A tyrosine flanked by isoleucine and leucine side chains marked a helical, partly hydrophobic site on bacterial guanylate kinase, the target of an 85-residue minibinder.

Target sequence: MGKIITLSGPSGVGKTTLFYLIETKLKQEKIKLIPRYTNRPIRKGEQEGFEYHFVTHDGLLQKVLENDFIHFEKWGDYYSAIEKNILDETIKSDYDGIVLASIFGTNRLQATYHDKIVPIYMWSGRYQSLHNRECLSPFCEEIIELKSRIRKKLVDDGFSEFEKETLANEEFLEKRMIDNYLDIAAVYGKLMSGDKYYILENLHKKESDTANNFLEYINELRKR

Starting binder: MKEFFKKVLERILELVEETDDLEDIKVNLPDDYAPAIYNAMLIFGFDEDEAEEFMKDFKKKLEESKSKEEAKEVFKERLEKIKKN

Computed backbone of the complex, before any changes:
Amino acid sequence: MGKIITLSGPSGVGKTTLFYLIETKLKQEKIKLIPRYTNRPIRKGEQEGFEYHFVTHDGLLQKVLENDFIHFEKWGDYYSAIEKNILDETIKSDYDGIVLASIFGTNRLQATYHDKIVPIYMWSGRYQSLHNRECLSPFCEEIIELKSRIRKKLVDDGFSEFEKETLANEEFLEKRMIDNYLDIAAVYGKLMSGDKYYILENLHKKESDTANNFLEYINELRKR
Amino acid sequence: MKEFFKKVLERILELVEETDDLEDIKVNLPDDYAPAIYNAMLIFGFDEDEAEEFMKDFKKKLEESKSKEEAKEVFKERLEKIKKN
Repeated sequence: MGKIITLSGPSGVGKTTLFYLIETKLKQEKIKLIPRYTNRPIRKGEQEGFEYHFVTHDGLLQKVLENDFIHFEKWGDYYSAIEKNILDETIKSDYDGIVLASIFGTNRLQATYHDKIVPIYMWSGRYQSLHNRECLSPFCEEIIELKSRIRKKLVDDGFSEFEKETLANEEFLEKRMIDNYLDIAAVYGKLMSGDKYYILENLHKKESDTANNFLEYINELRKR
Repeated sequence: MKEFFKKVLERILELVEETDDLEDIKVNLPDDYAPAIYNAMLIFGFDEDEAEEFMKDFKKKLEESKSKEEAKEVFKERLEKIKKN
């Protein structure tokens, strides 16, 4: 009955676009998005309570004192946390839940909830490239595409003149790709060990196909 | 390629140094990060012998650590070993 779908994938892969494309269908299909808590500032185009609850650092600490969080992550200067009670409630319900989680967050949820966790990894290239480490080097087409998406997102979000200097700064892109490589190396290890992650391809300009494939996979899971 | 990988290692050390929970440093971070480092080494062109040498006794040394500082030094020592190769 209630399953928790963890949606993982590198920064820039298109997770936000997916959620907006499927938002209406989620309500129709008894699937709910479970927002994470974060003290990262909200960005242009983000909606409070959709992917995240945006709180202050002190607000996050207060919720730690009041609520059981099952998992915390720190990326750069910010935390992200998954609330335990909403997972427990969802598992007991007729609803499935979707939560953004890293490969590491998925591991922690699986340790507690076992087969109630359905791991999905969103990827900017073909499924096979994640099974071939030669396709994962910094010079490979899939990695270059991911970098391109990160740059485009920064431009499309309407950055100031100061932010234009930051966009031209290789250090910013490099920091994002450093974190992405931790994620990519982790999923590669999972796949080589035979762990079952569904790889959701999000190829360039194929976002509608990605959305349809995601919903089809969830519907197939429900028939089991 | 190896120069970018060294930056990935430096990022991992930053994450470890910012962690205040000894159990995380000794158990959860090694369970997560050691396999990730191993596979990142393979992605960035290290051979399996090099990656296995990095992994040798890593978790055991962390389990033997008695303080956050000792555990963080185990991470640092291992990452510096890779940087020399």

All structures and binding effects reported here were computed, and none was measured.

In the starting model, F4, V8 and I12 of the binder's first helix lay along target I178, Y181 and L182, while binder K7 and R11 formed salt bridges with target E174 and D179. The second helix reached target F104, R108 and R133. Each mutant was compared with the template, meaning the best design up to that point.

## Mutant 1: P35Q

The P35Q mutant looked like a step backward in predicted binding. Neither proline nor glutamine at this second-helix position touched the target steadily. Nearby, binder D32 lost its salt bridge to target R108 and packed against N107, so the cost may have been indirect. The starting design remained the template.

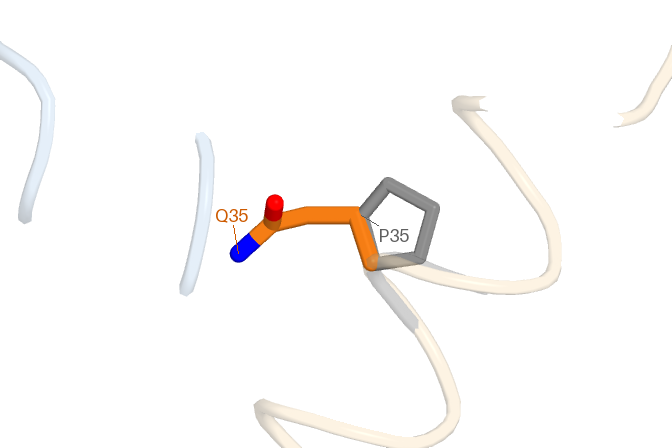
Close-up of P35Q, with no target residue near enough to draw; close-ups show the old side chain in gray, the new one in orange and any target residues in blue. Each close-up shows one of several predicted models, with close polar atoms joined by dashes; a bond that most other predictions lack is treated as absent in the text.

## Mutant 2: K68P

For K68P, the prediction was enhanced binding. Position 68, in the binder's fourth helix, had no steady target contact with either side chain, so the contacts did not explain the gain. Proline restricts the backbone and can suit the first turn of a helix, but any such benefit here was conjecture. This mutant became the template.

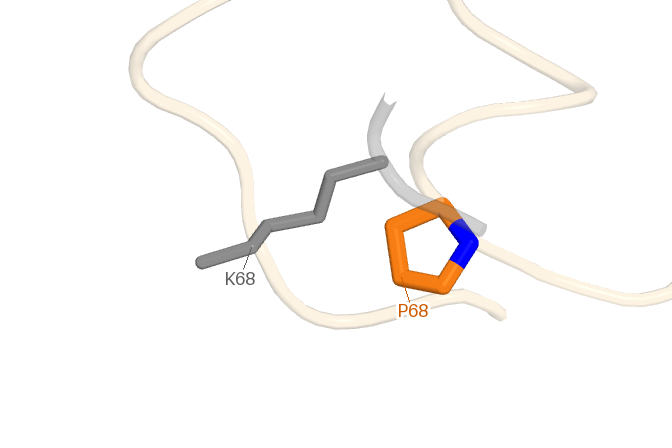
Close-up of K68P, with no target residue near enough to draw.

## Mutant 3: L15K

With L15K present, the binder's hold on the target was predicted to tighten. The first-helix leucine had only grazed target F104 and L182, and the lysine just brushed target K74. The binder shifted: its F5 and V8 now packed against target Y181, while its F4 moved from E174 and M177 to P138.

Because the lysine itself made so little contact, the gain probably came from this new seating. The substitution was kept, giving the template K68P/L15K.

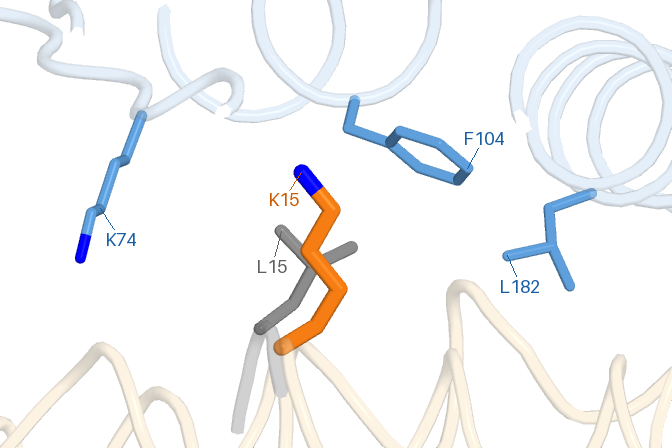
Close-up of L15K with target K74, F104 and L182.

## Mutant 4: P35Q

The binder was again altered by P35Q, now on the updated template, and its modelled grip was greatly loosened. In this template, P35 rested against target A185 and G189, whereas glutamine made no steady contact. The binder moved, losing the F5 packing and N39 hydrogen bond at target Y181, along with the contact between its Y33 and target L182.

A compact proline ring plausibly fitted the small alanine and glycine better than a long polar chain did. That fit would explain why the same substitution cost more than before. Proline was retained.

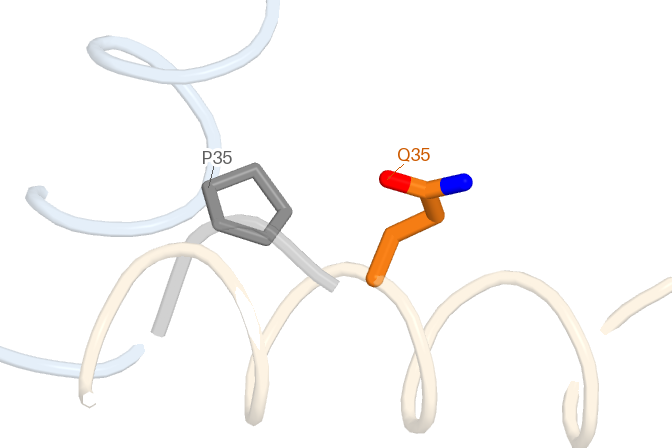
Close-up of P35Q with the old binder laid onto the new pose and no target residue near enough to draw.

## Mutant 5: R11N

Following R11N, the complex showed impaired predicted binding. The first-helix arginine had laid its long chain across target I178 and L182 and formed a salt bridge with D179. Asparagine still touched I178 but offered D179 only a hydrogen bond and no longer reached L182. Binder F5 and V8 also left target Y181 as the pose changed. Both length and positive charge seemed useful here, and R11 stayed.

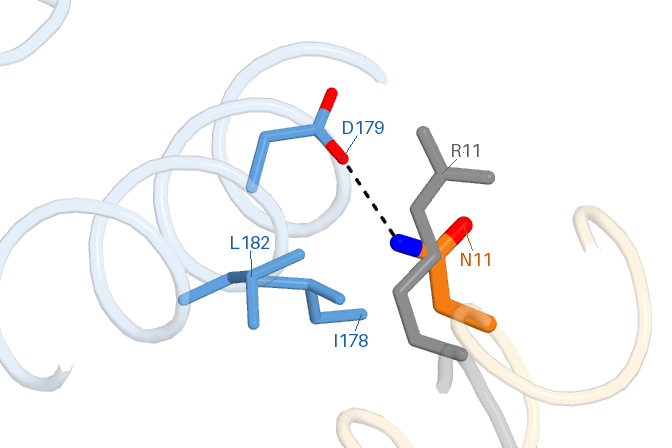
Close-up of R11N with target I178, D179 and L182.

## Mutant 6: Y33M

The Y33M mutant looked like a major setback in predicted binding. From the second helix, tyrosine had spanned target F104 and L182, while methionine touched only F104. The binder settled differently, with its I43 and F44 gaining contacts but its F5, R11 and P35 losing theirs at target Y181, L182 and A185, respectively. A flexible hydrophobic chain apparently could not replace the ring, and the template was unchanged.

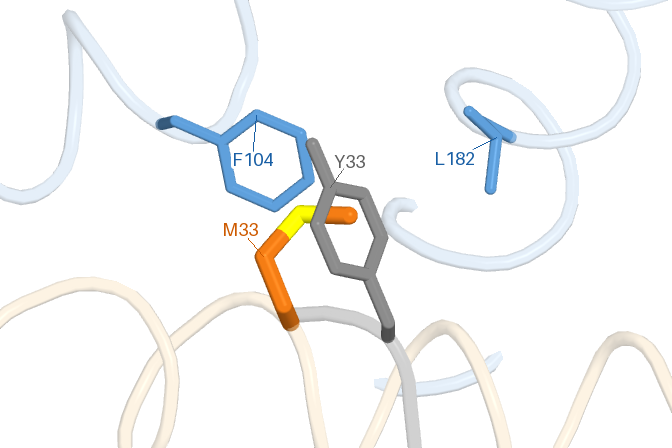
Close-up of Y33M with target F104 and L182.

## Mutant 7: S65A

For S65A, the prediction was essentially unchanged binding. Neither side chain at this binder loop position made steady contact with the target. Binder E18 stopped packing against target K74 at no evident cost, suggesting that this contact was peripheral. The substitution was not adopted.

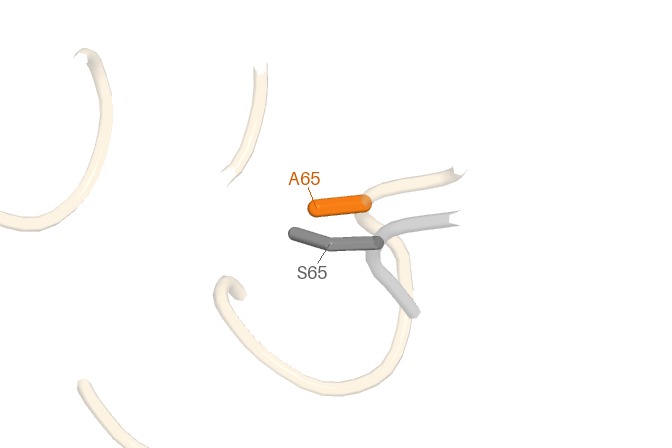
Close-up of S65A, with no target residue near enough to draw.

## Mutant 8: N39I

With N39I present, the binder's hold was predicted to stay about the same. Isoleucine at this second-helix position gave up asparagine's hydrogen bond to target Y181 and packed against R133 instead. Binder E48 gained a salt bridge to R133, but binder V8 left target Y181, and R11 left L182 and approached the like charge of target K175. These changes may have offset one another. The template kept N39.

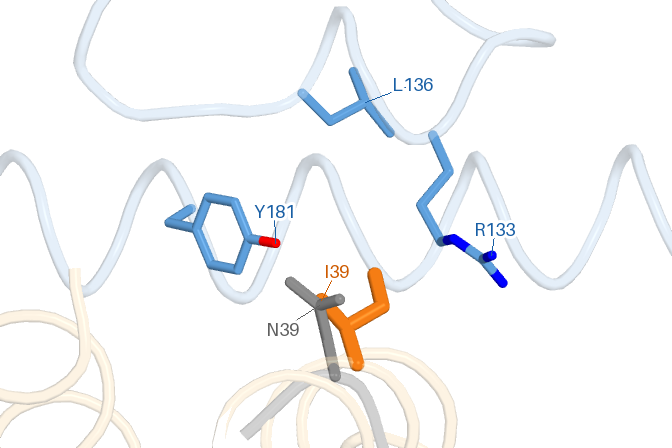
Close-up of N39I with target R133, L136 and Y181.

## Mutant 9: Y33W

The binder was altered by Y33W, and its modelled grip weakened sharply. Like methionine, tryptophan kept the contact with target F104 but lost L182. The pose changed, and binder F5, R11 and P35 lost the same contacts as with Y33M. Aromatic character alone was therefore insufficient, and the size and shape of tyrosine seemed to matter. Y33 was retained.

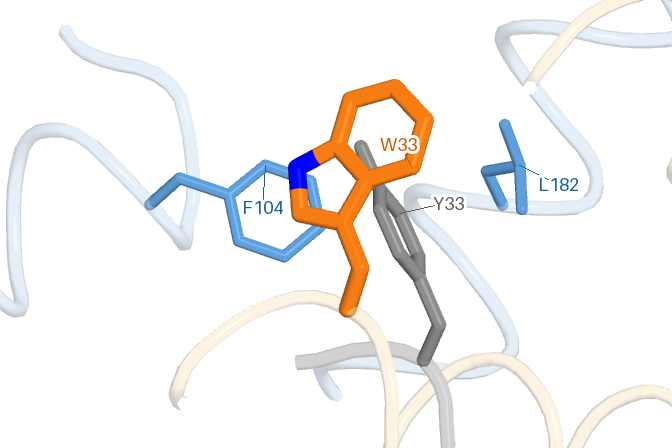
Close-up of Y33W with target F104 and L182.

## Mutant 10: K15M

Following K15M, the complex showed severely impaired predicted binding. Methionine lightly touched target L182, where lysine had brushed K74. Much of the earlier rearrangement was reversed: binder F5 and V8 left target Y181, and F4 moved from P138 back to M177.

Leucine and methionine both leaned toward the hydrophobic patch and both fared worse than lysine. A hydrophobic residue here may have drawn the first helix into a poorer seating. Lysine stayed in the template.

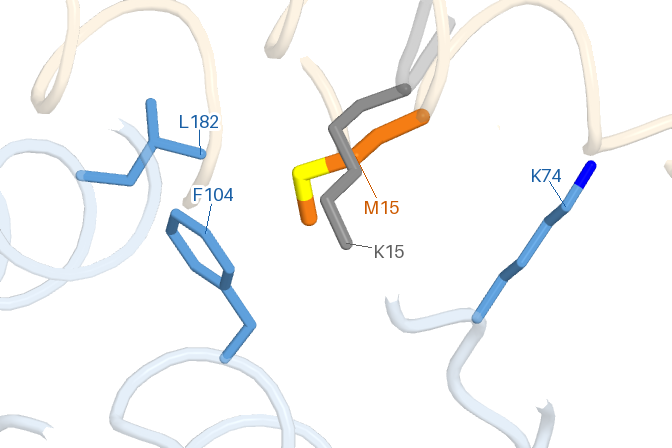
Close-up of K15M with target K74, F104 and L182.

## Mutant 11: N39Q

The N39Q mutant looked about level with the template in predicted binding. The longer amide packed against target L136 in place of the hydrogen bond to Y181. Together with N39I, this suggested that the bond was dispensable and that the position accepted polar or nonpolar side chains. The template was unchanged.

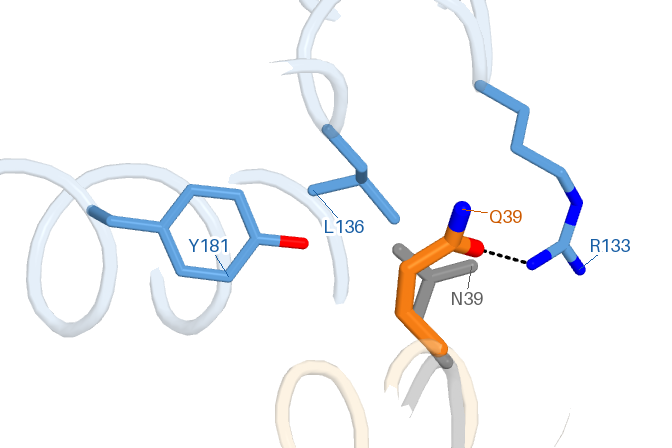
Close-up of N39Q with target R133, L136 and Y181.

## Mutant 12: F4L

For F4L, the prediction was reduced binding. Phenylalanine, near the start of the first helix, had contacted target P138, I178 and Y181, but leucine reached only Y181. In the shifted pose, binder M1 lost target F139, and F5 and V8 lost Y181. The broad ring probably filled the space between the target's loop and helix better than the smaller leucine. F4 was kept.

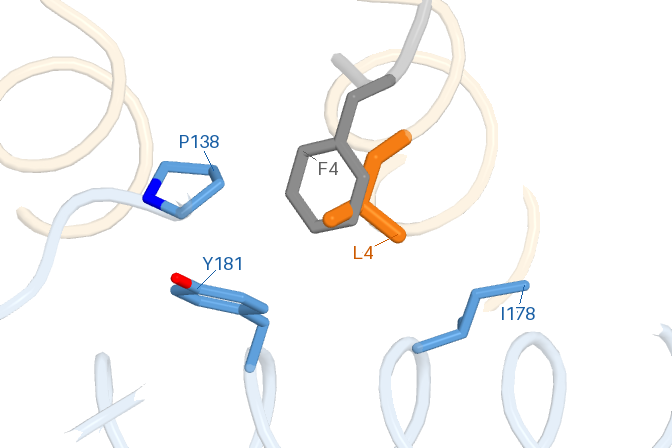
Close-up of F4L with target P138, I178 and Y181.

## Mutant 13: Y33E

With Y33E present, the binder's hold was predicted to loosen greatly. Glutamate touched target F104 but not L182, and the binder shifted, separating its F5 from target Y181 and its R11 from L182. A carboxylate is a poor match for a hydrophobic patch, but charge could not account for the similar losses with methionine and tryptophan. The shared defect appeared to be the missing bridge from F104 to L182. Tyrosine remained.

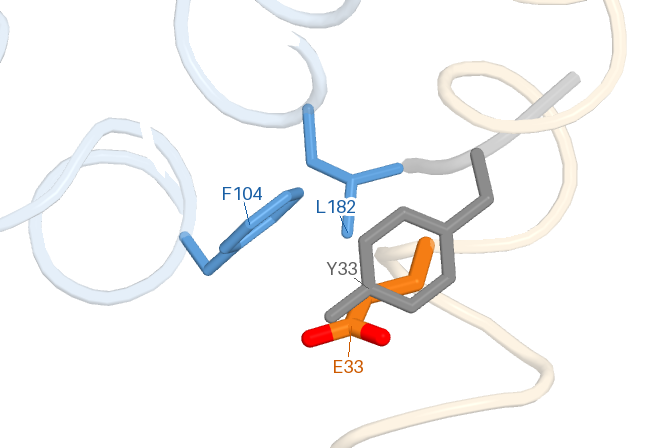
Close-up of Y33E with target F104 and L182.

## Mutant 14: N28D

The binder was altered by N28D, and its modelled grip became far weaker. The second-helix asparagine had made only glancing contact with target R108, whereas aspartate formed a salt bridge with it. However, the pose changed, pulling binder F4 from target I178 and F5 and V8 from Y181. The new ion pair apparently did not compensate for the lost packing, and the substitution was discarded.

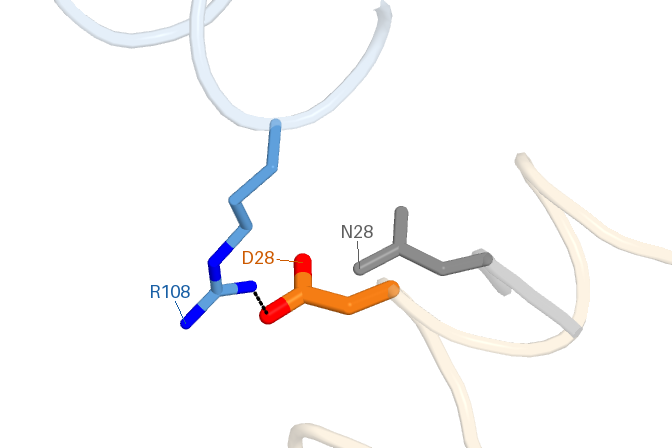
Close-up of N28D with target R108.

## Mutant 15: L29Y

Following L29Y, the complex showed greatly impaired predicted binding. Neither residue at this second-helix position contacted the target steadily, yet the binder shifted, its F5 and V8 leaving target Y181 and its R11 leaving L182. The bulkier ring may have disturbed the binder's own packing, although the contacts did not establish a cause. L29 was retained.

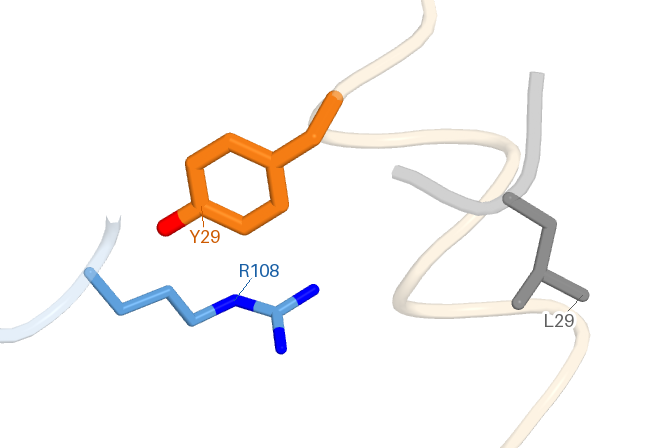
Close-up of L29Y with target R108, the old binder laid onto the new pose.

## Final design and site preferences

The best design overall was K68P/L15K, which had a confidently modelled interface and far better predicted binding than the starting binder.

Final binder: MKEFFKKVLERILEKVEETDDLEDIKVNLPDDYAPAIYNAMLIFGFDEDEAEEFMKDFKKKLEESKSPEEAKEVFKERLEKIKKN

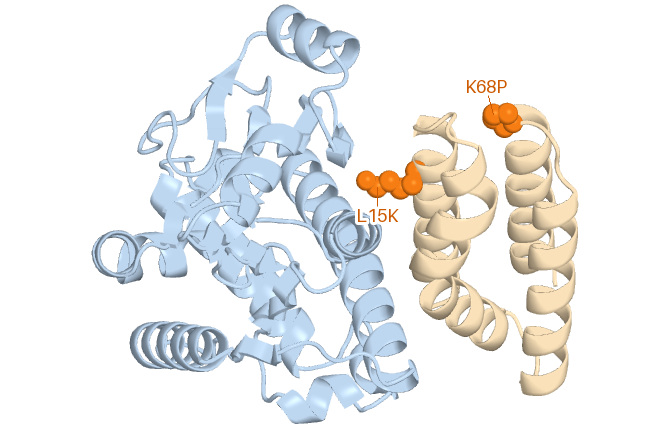
The final complex, with the target in pale blue, the binder in pale orange and the side chains that differ from the start as orange spheres.

The predictions favored hydrophobic packing around target Y181 by binder F4, F5 and V8, with phenylalanine at position 4 also reaching P138 and I178. Every later mutant that shifted the pose lost the F5 contact with Y181 and was predicted to bind less well. They also favored tyrosine at binder position 33 to span target F104 and L182, a compact proline at 35 against A185 and G189, and a long, positive arginine at 11 to pair with D179. Lysine at 15 and proline at 68 helped in the models, apparently indirectly, while positions 39 and 65 tolerated the substitutions tried.

The predictions disfavored hydrophobic residues at binder position 15, shorter side chains at 4 or 11, glutamine at 35, tyrosine at 29 and every tested replacement of Y33. They also argued against adding a salt bridge from position 28 at the expense of the packing around target Y181.